Designing a nanobody against a DUF2283 protein

How can a binder cover a protein surface where acidic and greasy side chains lie side by side? Burying nonpolar groups is favorable, but stripping water from a carboxylate is costly unless a new partner takes its place. The target here is a DUF2283 domain-containing protein from Gloeocapsopsis, possibly a single domain of it, and the binder is a 125-residue nanobody. All structures are modelled, and every verdict on binding is a prediction from those models, not a measurement.

Target sequence: MKFTYDKATDDAYIKFSPKSVVDSIEIEEDIVFDLDENDEVIGVEILSLKNKTPEQLRNIYRYSEYPIKNEDIQELKDIFSCFIPCGV

Starting nanobody: QVQLQESGGGLVQAGGSLRLSCAASGRTDDIEAMGWFRKAPGKEREFVAAIRLGFDRTYYADSVKGRFAFSRDNAKNTVYLQMNSLKPEDTAVYYCVARDSDDRDFGDEELYDYWGQGTQVTVSS

Folding the sequences together gives this model.
Amino acid sequence: MKFTYDKATDDAYIKFSPKSVVDSIEIEEDIVFDLDENDEVIGVEILSLKNKTPEQLRNIYRYSEYPIKNEDIQELKDIFSCFIPCGV
Amino acid sequence: QVQLQESGGGLVQAGGSLRLSCAASGRTDDIEAMGWFRKAPGKEREFVAAIRLGFDRTYYADSVKGRFAFSRDNAKNTVYLQMNSLKPEDTAVYYCVARDSDDRDFGDEELYDYWGQGTQVTVSS
């Protein structure tokens, strides 16, 4: 799993897999899932990261239409703990 | 192997608008993103805007968000930057950029393989 943060755009990107992106969907304002050819989530993009609430970030691993694998959810939680204040 | 040509720069009053164009030629099939950087006298070159071509997702620096809009014309291999509500601080040489990389570091100028010659934008008070 690779995490990048672009300070110039306030854009965070988490790539789960080296697979090619086949489709890209905005699941919620400024939150985008990148999908492979099998409609599996291989990347998550969060625009305007500084403006996101803990609840908005938690919706990422609750999104049922394109569910993220359980092993990837735990890594996401670890990454988000770096950006979300303690007390969630 | 990709060449970028900017146009549409010029002199405009504060509060006015300009539309920059960038035409891409050569081997454009592998271009993943295009964007704009600008260089003002006495300042470092800075990111302005980018578009991720496969999905038309646009990205903006905070200083231009809400005032500038990126778009493209697929039929013409041309991208546009609509600049509204221009301020004297927007005065700079604007460079069209392009890259093959699918990374999300749009503000990193070292990731852009192709650079245009630049077009001057001057905003008078």

Numbering runs sequentially along each chain, not by an antibody scheme. Substitutions are always in the binder, and each round is compared with the parent sequence, the best design so far.

Round 1. What happens with F55Y in CDR2 and D103Y, R104V and D105F in CDR3? Prediction: binding is much weaker, and the model cannot place the binder reliably. In the parent, F55 lies against target V21 through S24, while R104 rests on target Y13 and forms salt bridges with D34 and E45. D105 only grazes the target, and D103 has no lasting contact. Losing the arginine's charge is a plausible cause, but no substitution is tested alone.

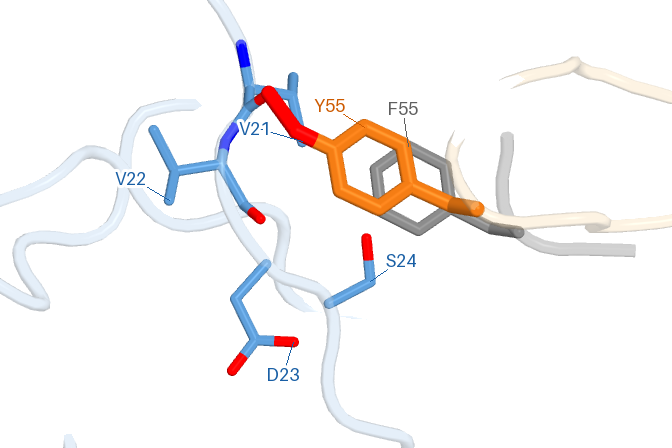
F55Y beside target V21 to S24, with the old side chain gray, the new one orange and target residues blue. Throughout, dashed lines are the polar contacts of just the one model drawn; only those that persist from model to model count as bonds in the text.

Round 2. How does the combination of F55Y, Y59I, R104Y and F106Y fare? Prediction: the variant is far less likely to bind, with no dependable binding mode. Y59, in CDR2, ordinarily touches target T9, D11 and L47 and hydrogen-bonds to E45, which an isoleucine side chain cannot do. F106, in CDR3, bonds to target D6 through its backbone. With R104 also gone, the blame cannot be assigned.

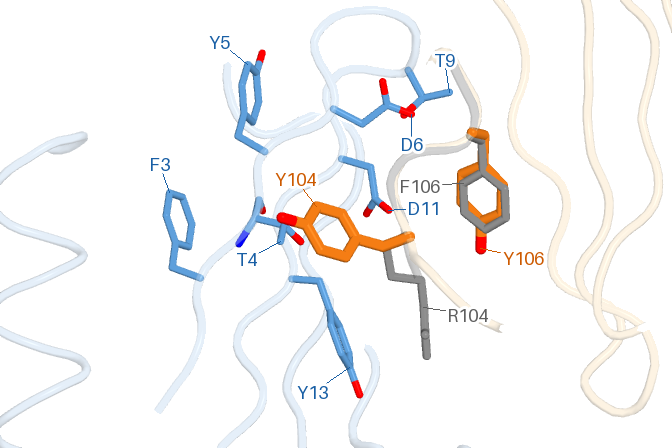
R104Y and F106Y laid onto the parent's pose, near target D6, T9, D11 and Y13.

Round 3. What follows from G54K in CDR2 together with D105H? Prediction: binding is stronger. K54 adds a hydrogen bond to the backbone of target V21. H105 settles against target T4 and D6 and bonds to the backbone of Y5, where the aspartate had merely brushed past. Removing a negative charge beside D6 may also help. Binder R52 loses its salt bridge to D34, and G107 its backbone bond to D6, yet both substitutions are carried forward.

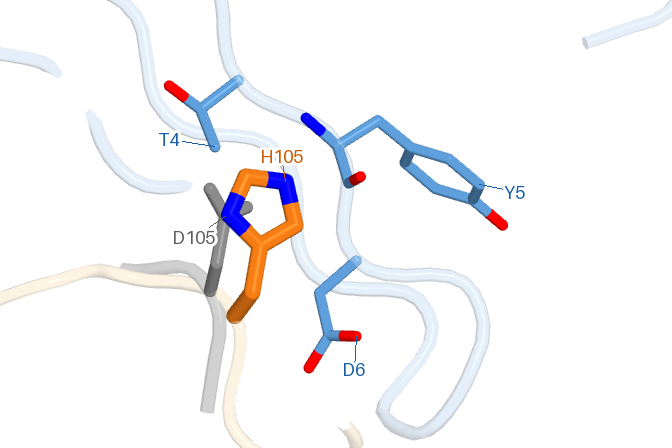
D105H beside target T4, Y5 and D6.

Round 4. What is the effect of Y59L with F106L? Prediction: this design binds much worse, and no reliable complex emerges. Leucine at 59 gives up the ring that lies against target L47 and the hydroxyl that bonds to E45. F106 had been touching target T9 as well as bonding to D6. Either substitution could be responsible.

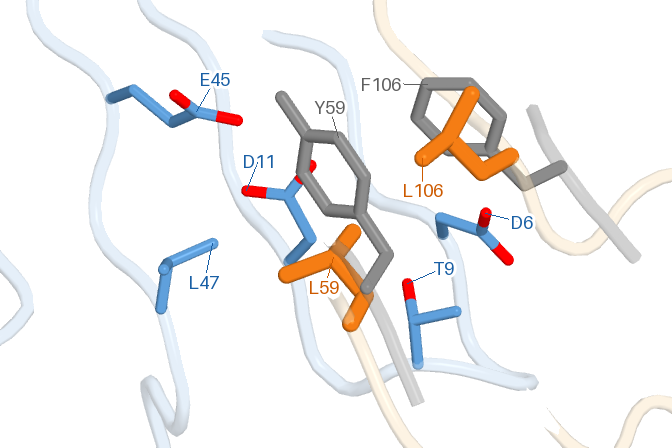
Y59L and F106L with target D6, T9, D11, E45 and L47.

Round 5. How does the binder respond to R57Y in CDR2 and G107R in CDR3? Prediction: binding is far weaker, and the binder's placement becomes uncertain. In the parent, R57 leans on target V32 and pairs with E45, while G107 skims D6 and A8. Tyrosine cannot supply the salt bridge, and arginine needs much more room than glycine, but their effects are not separated.

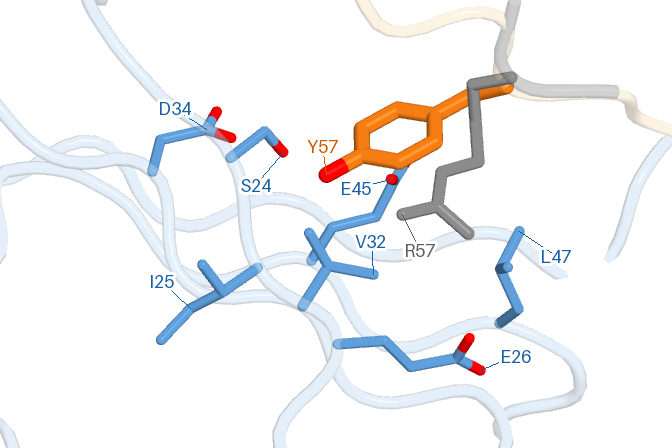
R57Y laid onto the parent's pose, near target E26, V32, D34 and E45.

Round 6. What does Y59W do alone? Prediction: the nanobody is much less likely to bind, and the model finds no convincing fit. Tryptophan is still aromatic, but it is larger and lacks the hydroxyl that reaches target E45. The site among T9, D11, E45 and L47 therefore seems to need tyrosine's particular shape or hydrogen bond.

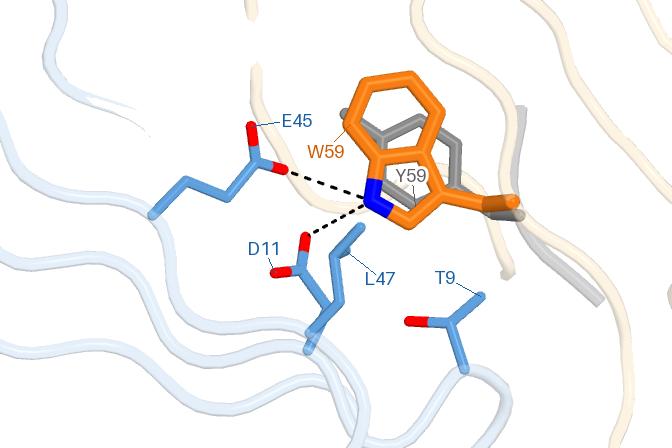
Y59W among target T9, D11, E45 and L47.

Round 7. What comes of pairing F55V with R57I? Prediction: binding is weaker. V55 touches only target S24, leaving V21 through D23, and I57 meets S24 and V32 but cannot pair with E45. Binder R52 gains bonds to S24 and D34, while K54 loses V21, Y59 loses T9 and framework F47 loses A8. Shorter side chains and a missing charge probably cost more than R52 recovers.

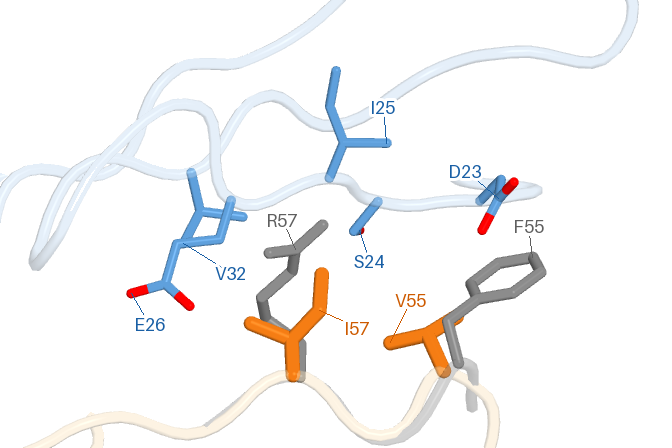
F55V and R57I near target D23, S24, E26 and V32, with the parent laid onto the new pose.

Round 8. Where do R52N in CDR2 and F106Y lead? Prediction: the variant binds worse. Neither residue at 52 holds a lasting contact. Y106 keeps the backbone bond to target D6 but leaves T9. Binder G107 regains its bond to D6, while R57 loses its salt bridge to E45. Less positive charge facing an acidic surface may contribute, though the contacts give no clear cause.

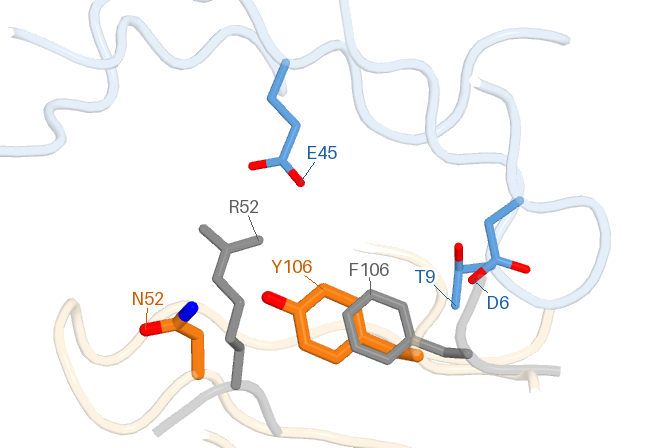
F106Y and R52N with target D6, T9 and E45.

Round 9. What is expected of F55M, R57Y, Y59V and H105R together? Prediction: binding is much weaker, with no trustworthy arrangement of the chains. The parent uses all these positions: F55 at target V21 through S24, R57 and Y59 at E45, and H105 at T4 through D6. Removing both CDR2 partners of E45 could be enough, so little is learned about M55 or R105.

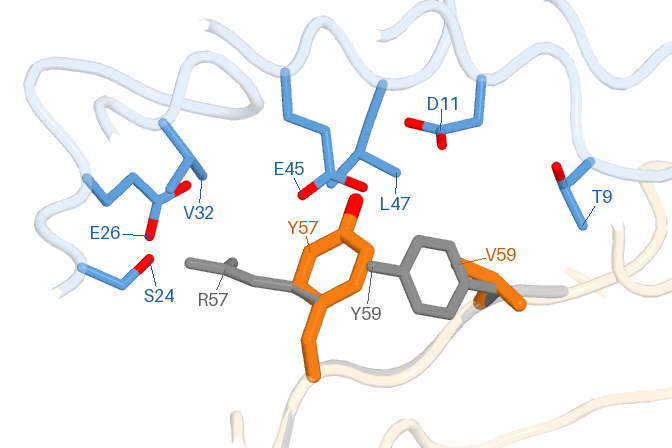
Y59V and R57Y laid onto the parent's pose, near target D11, V32, E45 and L47.

Round 10. How does R57G fare by itself? Prediction: the design is far less likely to bind, and the model cannot settle on a complex. Glycine removes both the nonpolar stem that rests on target V32 and the charged tip that pairs with E45. It may also loosen CDR2.

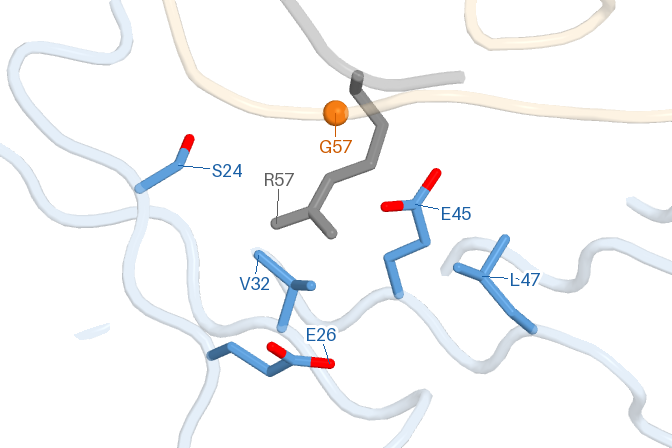
R57G near target S24, E26, V32, E45 and L47.

Round 11. What does R104Y do as a single substitution? Prediction: it makes binding much weaker. Y104 still lies against target Y13 and hydrogen-bonds to Y13 and D34, but the salt bridges from this position to D34 and E45 vanish. Binder R57 picks up D34, and G107 bonds to D6. Even so, a neutral hydroxyl appears a poor replacement for a positive charge among these carboxylates.

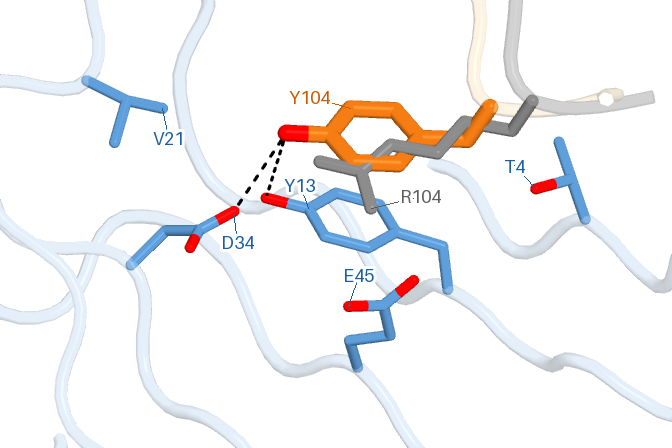
R104Y with target Y13, D34 and E45.

Round 12. What happens when F106Y is combined with G107R? Prediction: binding is stronger. The binder repositions, and R107 forms a salt bridge with target D11 and a hydrogen bond with S48. Y106 leaves D6 and T9 and just brushes E45. Binder R52 regains D34, R57 trades E45 for the backbone of S24, R104 bonds to Y13, and F47 lifts off A8 and T9. Both substitutions enter the parent, although each appeared earlier in a losing combination.

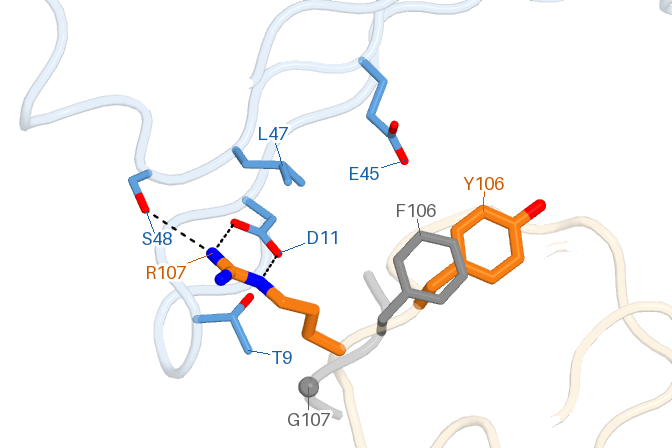
G107R and F106Y near target D11, E45, L47 and S48, with the previous parent laid onto the new pose.

Round 13. How does R107Y change the picture? Prediction: the nanobody binds far worse, and its position is no longer well defined. Tyrosine is large and can hydrogen-bond, but it cannot replace the salt bridge to target D11. This suggests that arginine's charge and reach matter here more than bulk.

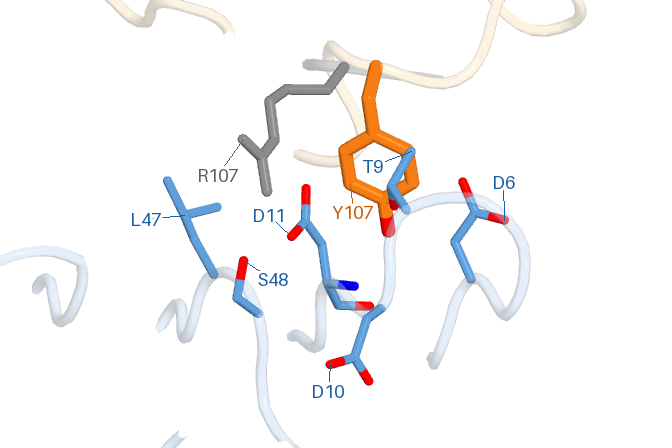
R107Y laid onto the parent's pose, near target D10, D11, L47 and S48.

Round 14. What results from R57V? Prediction: binding is much weaker, with no reliable docking. In this parent, R57 hydrogen-bonds to the side chain and backbone of target S24 and lies along V32. Valine is short and has no polar tip. Since R57 has no salt bridge here, its length and hydrogen bonding probably count alongside its charge.

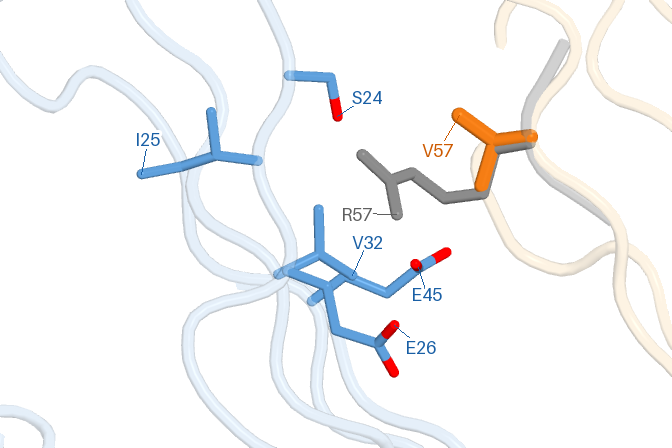
R57V laid onto the parent's pose, near target S24, E26 and V32.

Round 15. What is the outcome of F55I? Prediction: the design is more likely to bind, and it becomes the parent. I55 keeps contact with target V21, V22 and D23 while letting go of S24, and binder H105 gains contact with D6. An aromatic ring is evidently unnecessary. Isoleucine may fit this patch more neatly while reaching farther than the valine of round 7, though that variant also changed R57.

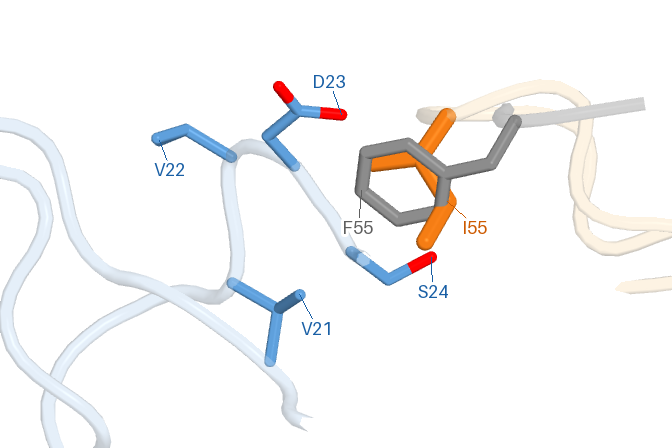
F55I beside target V21 to S24.

Round 16. How do I55Y and D56G in CDR2 perform with H105L and R107G? Prediction: binding is far weaker. The binder moves, restoring F47's contacts with target A8 and T9. Y55 bonds to the backbone of V22 and D23, and position 56 stays uninvolved. L105 loses the hydrogen bond to T4, and G107 exchanges D11, L47 and S48 for a backbone bond to D6. Binder R52 and framework K65 also lose salt bridges to target D34 and D30. The lost charge pairs are likely, but unproven, causes.

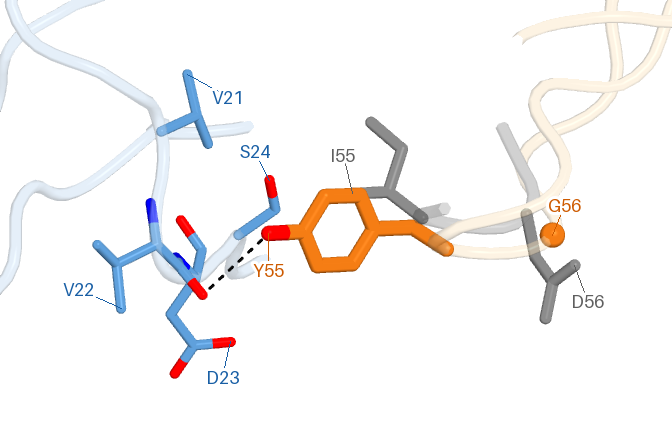
I55Y and D56G near target V21 to S24, with the parent laid onto the new pose.

Round 17. What about R52W, Y59S, R107K and, also in CDR3, D108Y? Prediction: the variant is much less likely to bind, and no credible complex forms. W52 cannot make a salt bridge with target D34, and S59 lacks the ring that covers E45 and L47. K107 keeps the charge that faced D11, and Y108 removes an acid beside D6, but neither can be judged in this company.

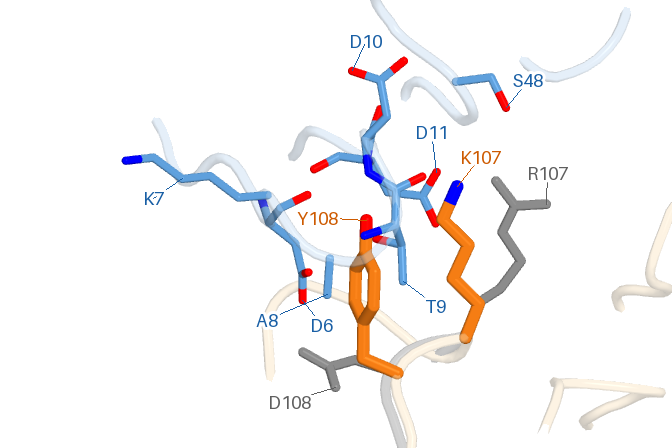
R107K and D108Y laid onto the parent's pose, near target D6, D11 and S48.

Round 18. What do D30S and I31T in CDR1 do with D100V and D108S in CDR3? Prediction: binding is stronger, and all four are kept. Positions 30, 31 and 100 make no persistent contact before or after. S108 hydrogen-bonds to target D6, where D108 had placed one negative charge against another. That relief, along with a less acidic binder overall, may explain the gain, even though binder R104 now sits near the positive target K15.

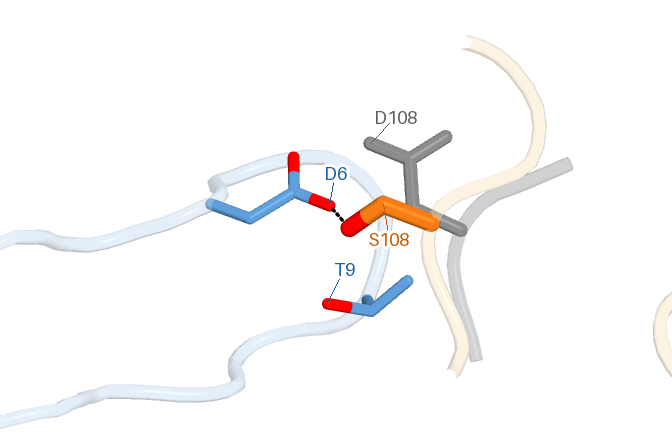
D108S beside target D6 and T9.

The round 18 design is the best overall. It carries D30S, I31T, G54K, F55I, D100V, D105H, F106Y, G107R and D108S, has a confidently modelled interface, and is predicted to bind far better than the start.

Final nanobody: QVQLQESGGGLVQAGGSLRLSCAASGRTDSTEAMGWFRKAPGKEREFVAAIRLKIDRTYYADSVKGRFAFSRDNAKNTVYLQMNSLKPEDTAVYYCVARVSDDRHYRSEELYDYWGQGTQVTVSS

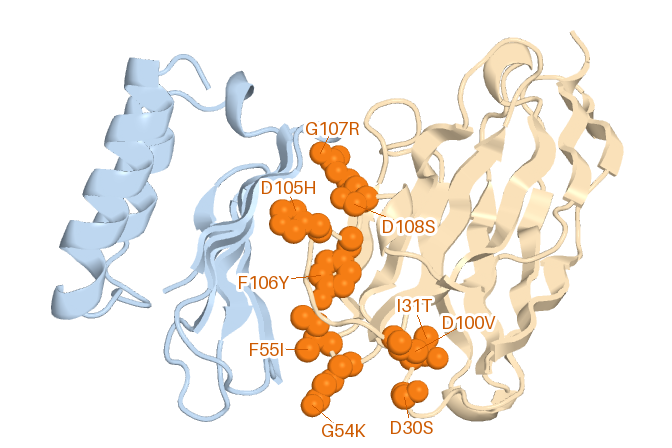
The final complex, with the target pale blue, the binder pale orange and side chains that differ from the start as orange spheres.

What does this target want? The predictions favor long, positive side chains facing its acids: R104 against target Y13 and D34, R107 at D11 and S48, and R57 across V32 to E26. Binder R52 and K65 add salt bridges to target D34 and D30, although neither is tested alone. Position 59 favors tyrosine, which covers target L47 and bonds to E45, and position 55 favors isoleucine against V21 through D23. Along target T4 through D6, the preferred designs use uncharged hydrogen-bonding residues, H105 and S108.

The predictions argue against replacing the arginines at 57, 104 and 107 with neutral residues, and against exchanging Y59 for a larger ring or a smaller side chain. They also suggest keeping acidic side chains away from target D6, where binder E110 remains an untested source of repulsion.